# Nanobody variants against a mycobacterial haemophore protein

The starting design was a nanobody (VHH) modelled against a mostly helical patch of a haemophore haem-binding domain-containing protein from Mycobacteriaceae. All structures were computed, and every statement about binding is a prediction drawn from a modelled interface, not a measurement.

Target sequence: MRRGMFGVPLLATTVLMSLINAPMAAAGDNDCALLLPAADQLEAVFNEIAPRGTPPWVAAQVRAPLSPLHNLSSPPGIDLRIRSNMVASQIDNGDPYRPATPERLASDLAKARDLLVAVREWCAP

Starting nanobody: QLQLVESGGGLVQAGGSMRLSCAASRNIDIFTMGWHRQAPGKQRELVAKIVDEYTYYADSVKGRFTISRDNTKNTVYLQMNSLKVEDTAVYYCAAKIRGEDPTYWGQGTQVTVSS

The two are predicted to dock like this:
């Protein structure tokens, strides 16, 4: 029983593996440290959107994850920010040139979900 | 499943150009496609990838290398210009279905840049 616990090399190995294999800032882009937490928050909010029944205050919940995303250089991150703002404006009818409709909300939401996937792939190692 | 075959590698002088090709065994429309390289004694590193319409380049190759794809030919390309001795490596084509594992790898093609 105690022979399976001769793990002194295992403890040292575990520490070295952790230091060596520590997740670097996401492979690919400097923006990914900002984008990945925002993508997770956006996905959670997007899961609560029903195109025919989403209360207007949900728009603020969509916009909140976007606030750190103001100096991006990564193209899919920029597009995610833009499209997510369009989703928010379809929820609270906040763009007079694009009146809110369930069809526009559904379309903008589908495009925003595709961009979440693209951002995650962009930032994947 | 998906098979990837690289071609176009070889010997080239510094400052020269070379184009790598990666032929896929089937349609690549739903895949993220990329090129990685591994120099002797180093870990494999991402060189370039295409995510949907977006192209990514490692800083060491930005402005010199161009990734492109032709979905009608199921082929991905890496155009390499202004080659440096430091670009010497085995180059691997990689493919991944968006949001899914695993990554599919080619067997690699050697690129050797002589000074």

Numbering runs sequentially along each chain and follows no antibody scheme.

The nanobody sat on the target through its CDR2 and CDR3 loops. In CDR2, Y54 lay against the target's P75, P76, D79, L115 and W122 and hydrogen-bonded to D79, which also had the binder's like-charged E53 nearby. Binder K49 touched target W122 and hydrogen-bonded to the backbone of E121, W122 and A124. Binder V51 rested on target A118 and E121, while binder Y56 met target G28 and W122, bonding to the G28 backbone.

In CDR3, K96 formed a salt bridge with target E121, and the backbone of G99 hydrogen-bonded to the same glutamate. Binder R98 lay across target V117 and bonded to the backbone of D114.

## 1. Y54F+R98L

With Y54F+R98L, the modelled interface deteriorated relative to the start. Phenylalanine kept the ring at position 54 but lacked the hydroxyl for bonding to target D79, and leucine could not replace arginine's bond to the target's D114 backbone. The mutant had no reliable pose, so these losses are only likely causes, and neither edit can be blamed alone.

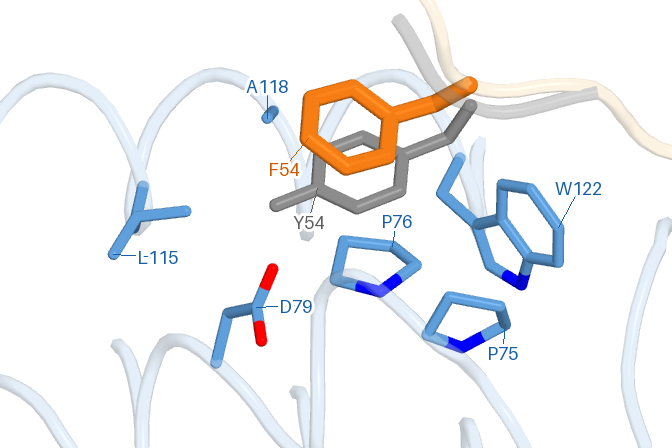
Y54F is overlaid on the earlier pose near target P75, P76, D79 and L115, with the old side chain gray, the new one orange and target residues blue. These views use one predicted model apiece and draw its polar contacts as dashes; the text counts only contacts that most of the models share.

## 2. R98Y+E100F

R98Y+E100F made the modelled interface deteriorate sharply. In CDR3, R98 had engaged target D114 and V117, whereas E100 had only grazed target E121. Aromatic rings removed both charges and may have crowded the loop, but no dependable pose emerged to show it.

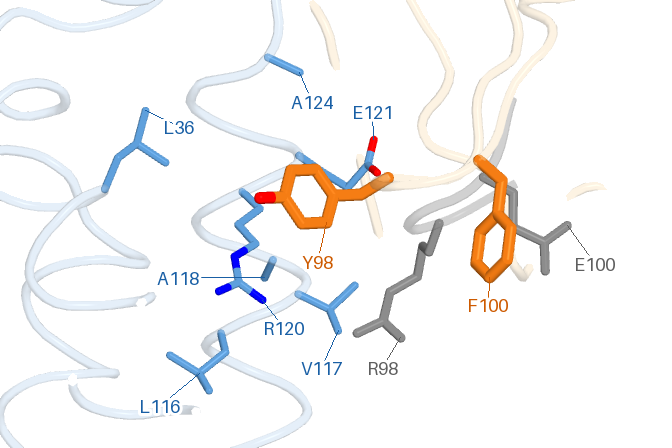
R98Y+E100F is laid onto the earlier pose beside target V117, A118, R120 and E121.

## 3. T32R

The modelled interface deteriorated greatly with T32R. This CDR1 threonine had lightly touched target E121, so an opposite charge might seem attractive, yet the mutant could not be placed with confidence. Binder K96 and G99 already engaged that glutamate, perhaps leaving no room for a long arginine.

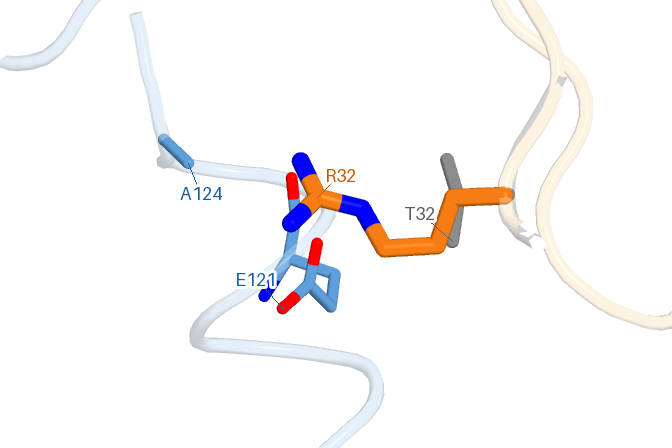
T32R is superimposed on the earlier pose with target E121 and A124.

## 4. G99R

G99R caused a large deterioration in the modelled interface. The glycine's backbone had bonded to target E121, and the mutant's placement was uncertain. Glycine permits backbone shapes and close approaches that other residues resist, which CDR3 may have needed here.

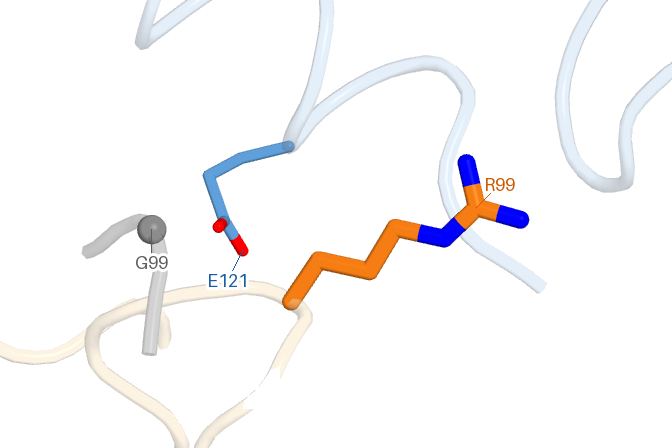
G99R is shown on the earlier pose next to target E121.

## 5. R98A

After R98A, the modelled interface deteriorated severely. Alanine could neither bond through its side chain to target D114 nor reach as far over V117, and no trustworthy pose remained. This single edit suggests that the starting design relied on arginine's length, polarity or both.

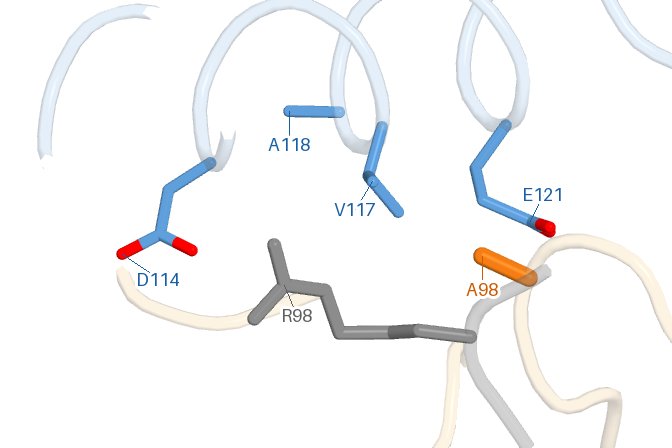
R98A is overlaid on the earlier pose near target D114 and V117.

## 6. T32V

T32V improved the modelled interface and became the best design so far. Where threonine had only brushed target E121, valine packed against it. The pose also shifted, and binder E53 no longer sat close to target D79 in this model. Swapping a hydroxyl for a methyl adds nonpolar surface at almost the same size, which probably suited the carbon stem of the glutamate.

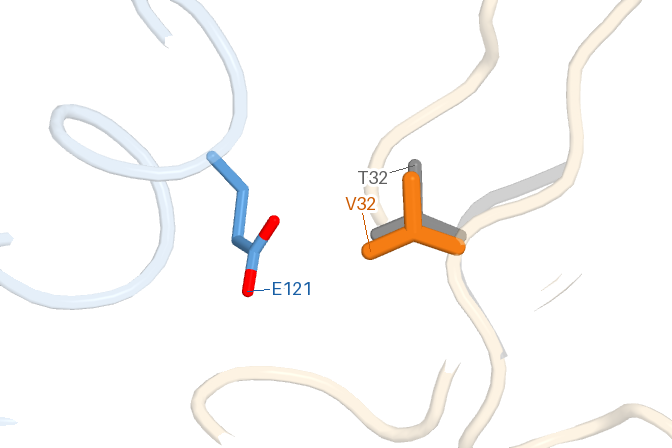
T32V is shown beside target E121.

## 7. T55P

Adding T55P left the modelled interface essentially unchanged. The CDR2 threonine had made marginal contact with target W122, and the proline's backbone formed a hydrogen bond to it. That bond brought no evident gain, so the best design so far still carried only T32V.

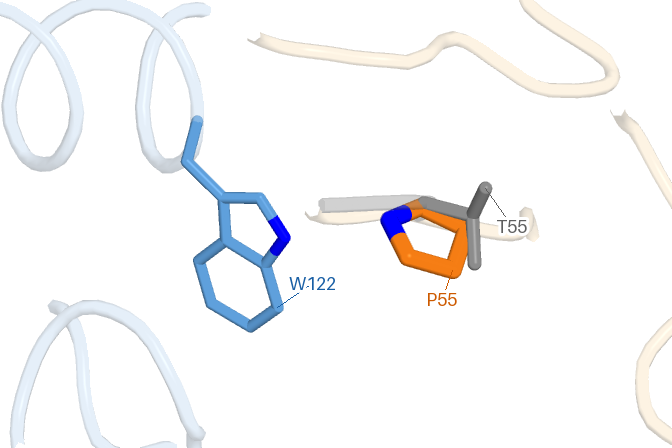
T55P is shown with target W122.

## 8. K96E

With K96E, the modelled interface deteriorated steeply. Lysine had formed a salt bridge with target E121, and the edit reversed its charge. Repulsion between the glutamates is a natural explanation, although the mutant gave no reliable pose in which to check it.

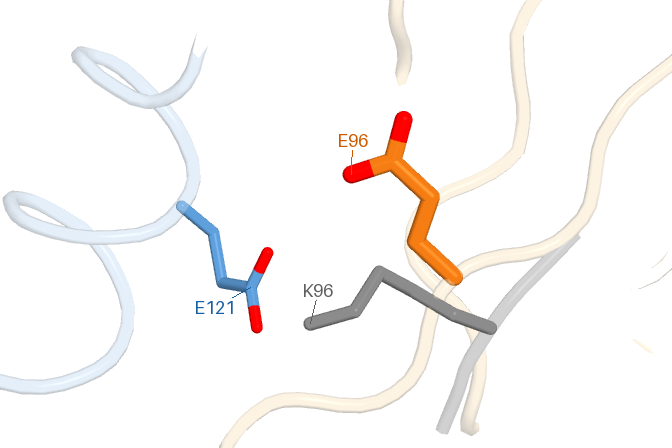
K96E is laid onto the earlier pose beside target E121.

## 9. Y56K

Y56K improved the modelled interface greatly and joined T32V in the best design so far. In the preceding model, this CDR2 tyrosine had simply rested on target W122. Lysine kept that packing and added a hydrogen bond to the W122 backbone, while binder K49 gave up its own contacts with that residue. A flexible carbon chain with a positive tip plausibly suited a site offering both a tryptophan ring and a backbone carbonyl.

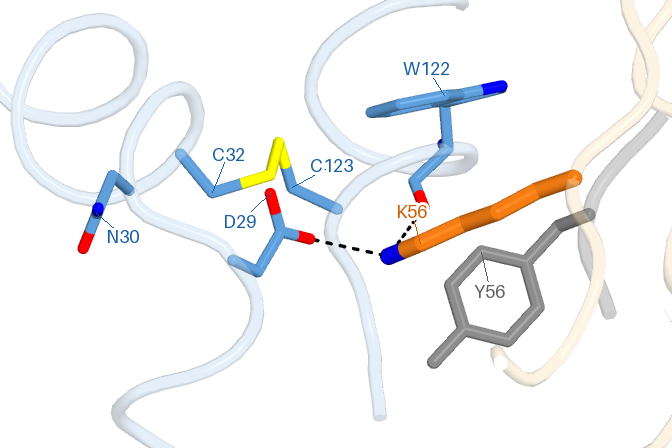
Y56K is shown among target D29, N30, C32, W122 and C123.

## 10. R98F+E100Y

A large deterioration of the modelled interface followed R98F+E100Y. Binder F98 packed against target V117 and E121 but lost the hydrogen bond and salt bridge that arginine had by then made with D114. Binder Y100 found no lasting contact. Elsewhere in the nanobody, K96 stopped packing against target E121, while K49 regained contact with target W122. The new packing apparently did not repay the losses, though the two edits' effects cannot be separated.

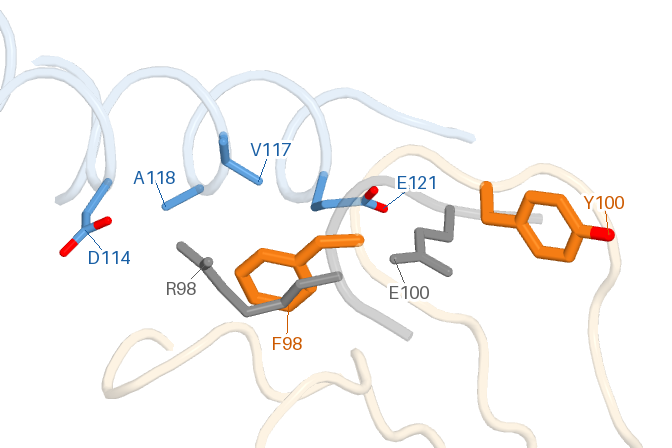
R98F+E100Y is shown near target D114, V117, A118 and E121.

## 11. V51W+G99R

The modelled interface deteriorated with V51W+G99R. Despite its size, tryptophan in CDR2 met the same target residues as valine: A118, E121 and W122. Binder R99 lost glycine's backbone bond to target E121 and only skimmed R120, E121 and A124. Binder K49 gained a salt bridge to target E121 but lost its bond to A124, and binder K96 no longer packed against E121. G99R had been harmful alone on the starting design, making it the likelier cause, but V51W was never isolated.

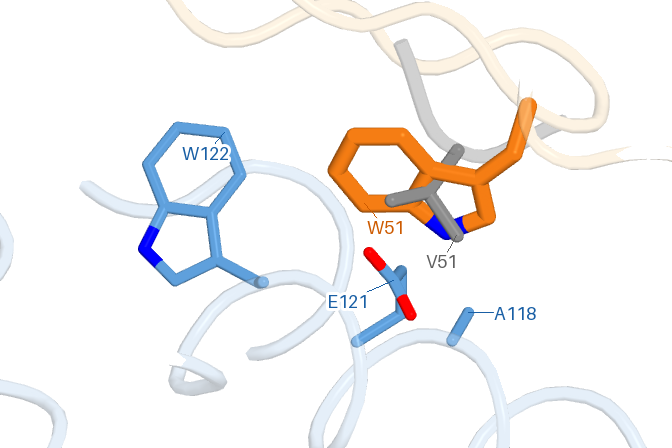
V51W is shown against target A118, E121 and W122.

## 12. K96Y

K96Y made the modelled interface deteriorate markedly. Lysine had both packed against target E121 and paired with its charge, whereas the tyrosine mutant had no convincing placement. Since a neutral ring fared badly just as glutamate had, losing the positive partner for E121 explains both mutants better than repulsion alone.

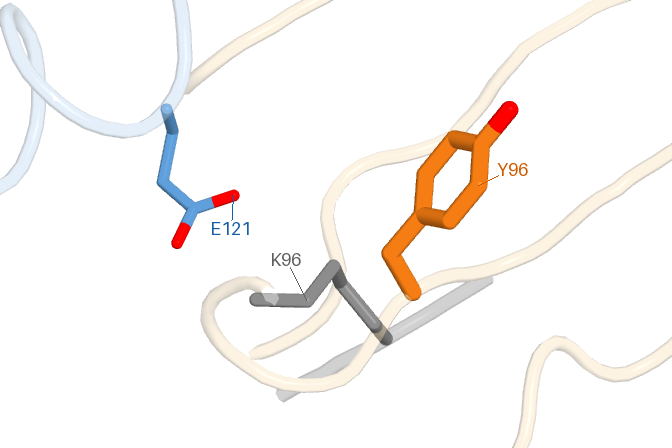
K96Y is shown with target E121.

## 13. Y54P+G99A

Under Y54P+G99A, the modelled interface deteriorated heavily. Proline removed the ring that had covered target P75, P76, L115 and A118, along with the hydroxyl bonded to D79. Alanine may also have disturbed the CDR3 backbone's approach to target E121. The pose was uncertain, and either edit could have been responsible.

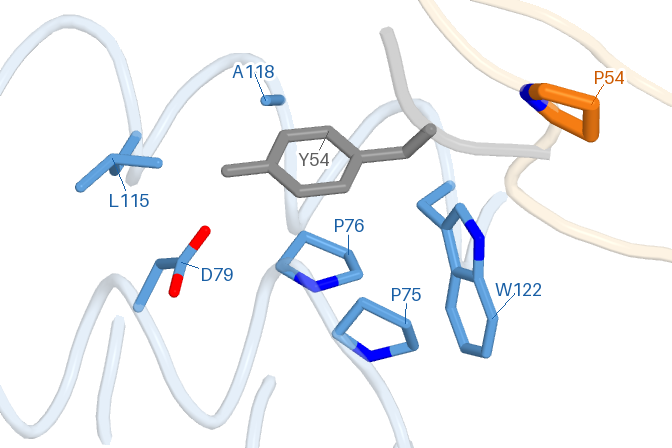
Y54P is overlaid on the earlier pose among target P75, P76, D79 and L115.

## 14. F31I+T55P

F31I+T55P improved the modelled interface, and both edits were carried into the best design so far. In CDR1, F31 had made no consistent contact, but isoleucine settled against target V117. Binder K49 recovered its packing and backbone bond with target W122. Binder R98 lost its polar contacts with target D114, and the binder's like-charged D52 was no longer close to that aspartate.

Here position 55 lost a backbone bond to target W122, the reverse of mutant 7, so that bond was a poor guide to the outcome. Because T55P had been neutral earlier, the hydrophobic contact of I31 is the likelier source of the gain, although proline may have helped in this new context.

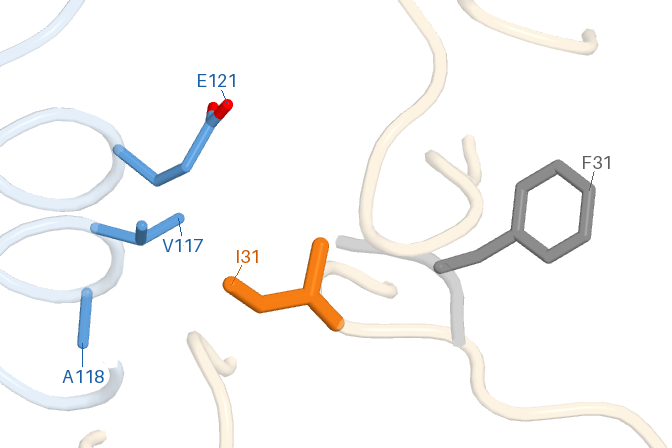
F31I is shown beside target V117, A118 and E121.

## 15. K49I

The modelled interface deteriorated sharply with K49I. Lysine had touched target W122 and bonded to the backbone of E121, W122 and A124, while isoleucine kept no stable contact. Carbonyls exposed at the end of a helix favor a positive hydrogen-bond donor, which probably explains why a shorter, nonpolar residue could not substitute.

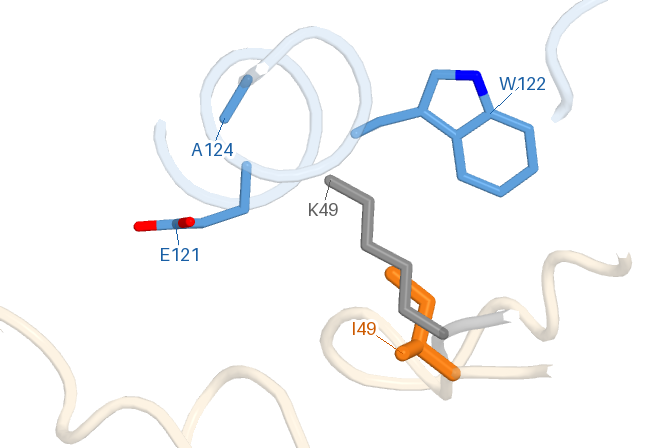
K49I is shown with target E121, W122 and A124.

## 16. V32M+Y54R

V32M+Y54R produced a severe deterioration in the modelled interface. Methionine only grazed target E121, where valine had packed. Binder R54 formed a salt bridge with target D79 and touched P75, P76 and W122, but lost tyrosine's packing against D79 and L115. Binder E53 also ceased to sit near target D79. The better charge pairing seems to have been outweighed by poorer fit at one or both edited positions.

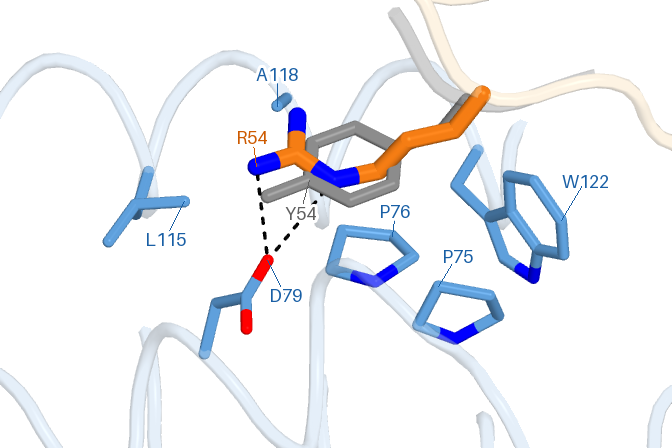
Y54R is shown among target P75, P76, D79, L115 and W122.

## 17. Y54K

With Y54K alone, the modelled interface deteriorated greatly. Tyrosine had spanned target P75, P76 and L115 while bonding to D79. Lysine could in principle pair with that aspartate, but the mutant had no reliable pose, suggesting that charge could not replace the broad ring.

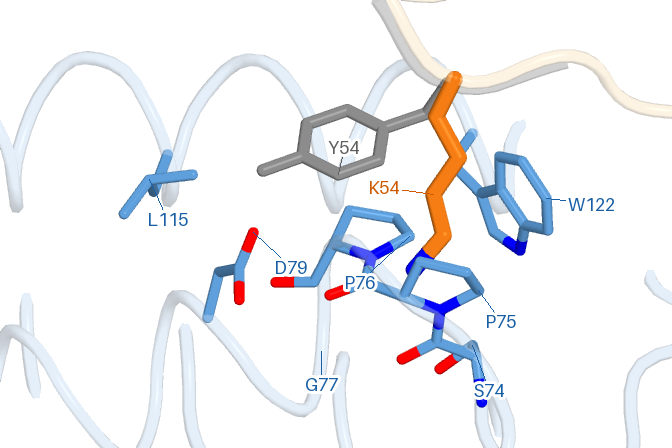
Y54K is laid onto the earlier pose near target P75, P76, D79 and L115.

## The final design and what the target favors

The best design overall was mutant 14, carrying F31I+T32V+T55P+Y56K. Its modelled interface was confidently predicted and greatly improved over the start. In this model, binder K56 also formed a salt bridge with target D29, and binder E53 again lay near target D79.

Final nanobody: QLQLVESGGGLVQAGGSMRLSCAASRNIDIIVMGWHRQAPGKQRELVAKIVDEYPKYADSVKGRFTISRDNTKNTVYLQMNSLKVEDTAVYYCAAKIRGEDPTYWGQGTQVTVSS

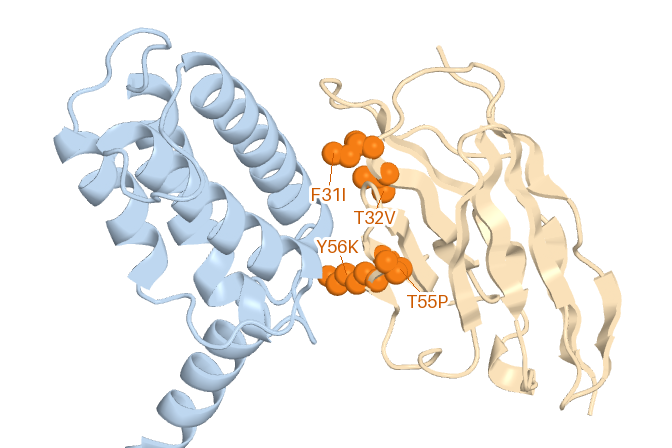
The whole final complex is shown with the target pale blue, the binder pale orange and the side chains that differ from the start as orange spheres.

The predictions favored a binder that surrounded the target's E121 and W122 with lysines: K49 for the backbone at the helix end, K96 for the charge of E121, and K56 for W122 and nearby D29. They also favored compact, branched hydrophobic residues along that helix, with binder I31 on target V117, V32 on E121, and V51 across A118, E121 and W122. At binder position 54, tyrosine offered both a ring for the target's prolines and L115 and a hydroxyl for D79, and every mutant that replaced it fared worse.

The predictions also supported keeping the binder's G99 and R98, although neither was among the final model's main contacts. They disfavored removing the lysines at binder positions 49 and 96, placing long side chains at 32, putting aromatic pairs at 98 and 100, and adding positive charge merely because an acidic target residue was near.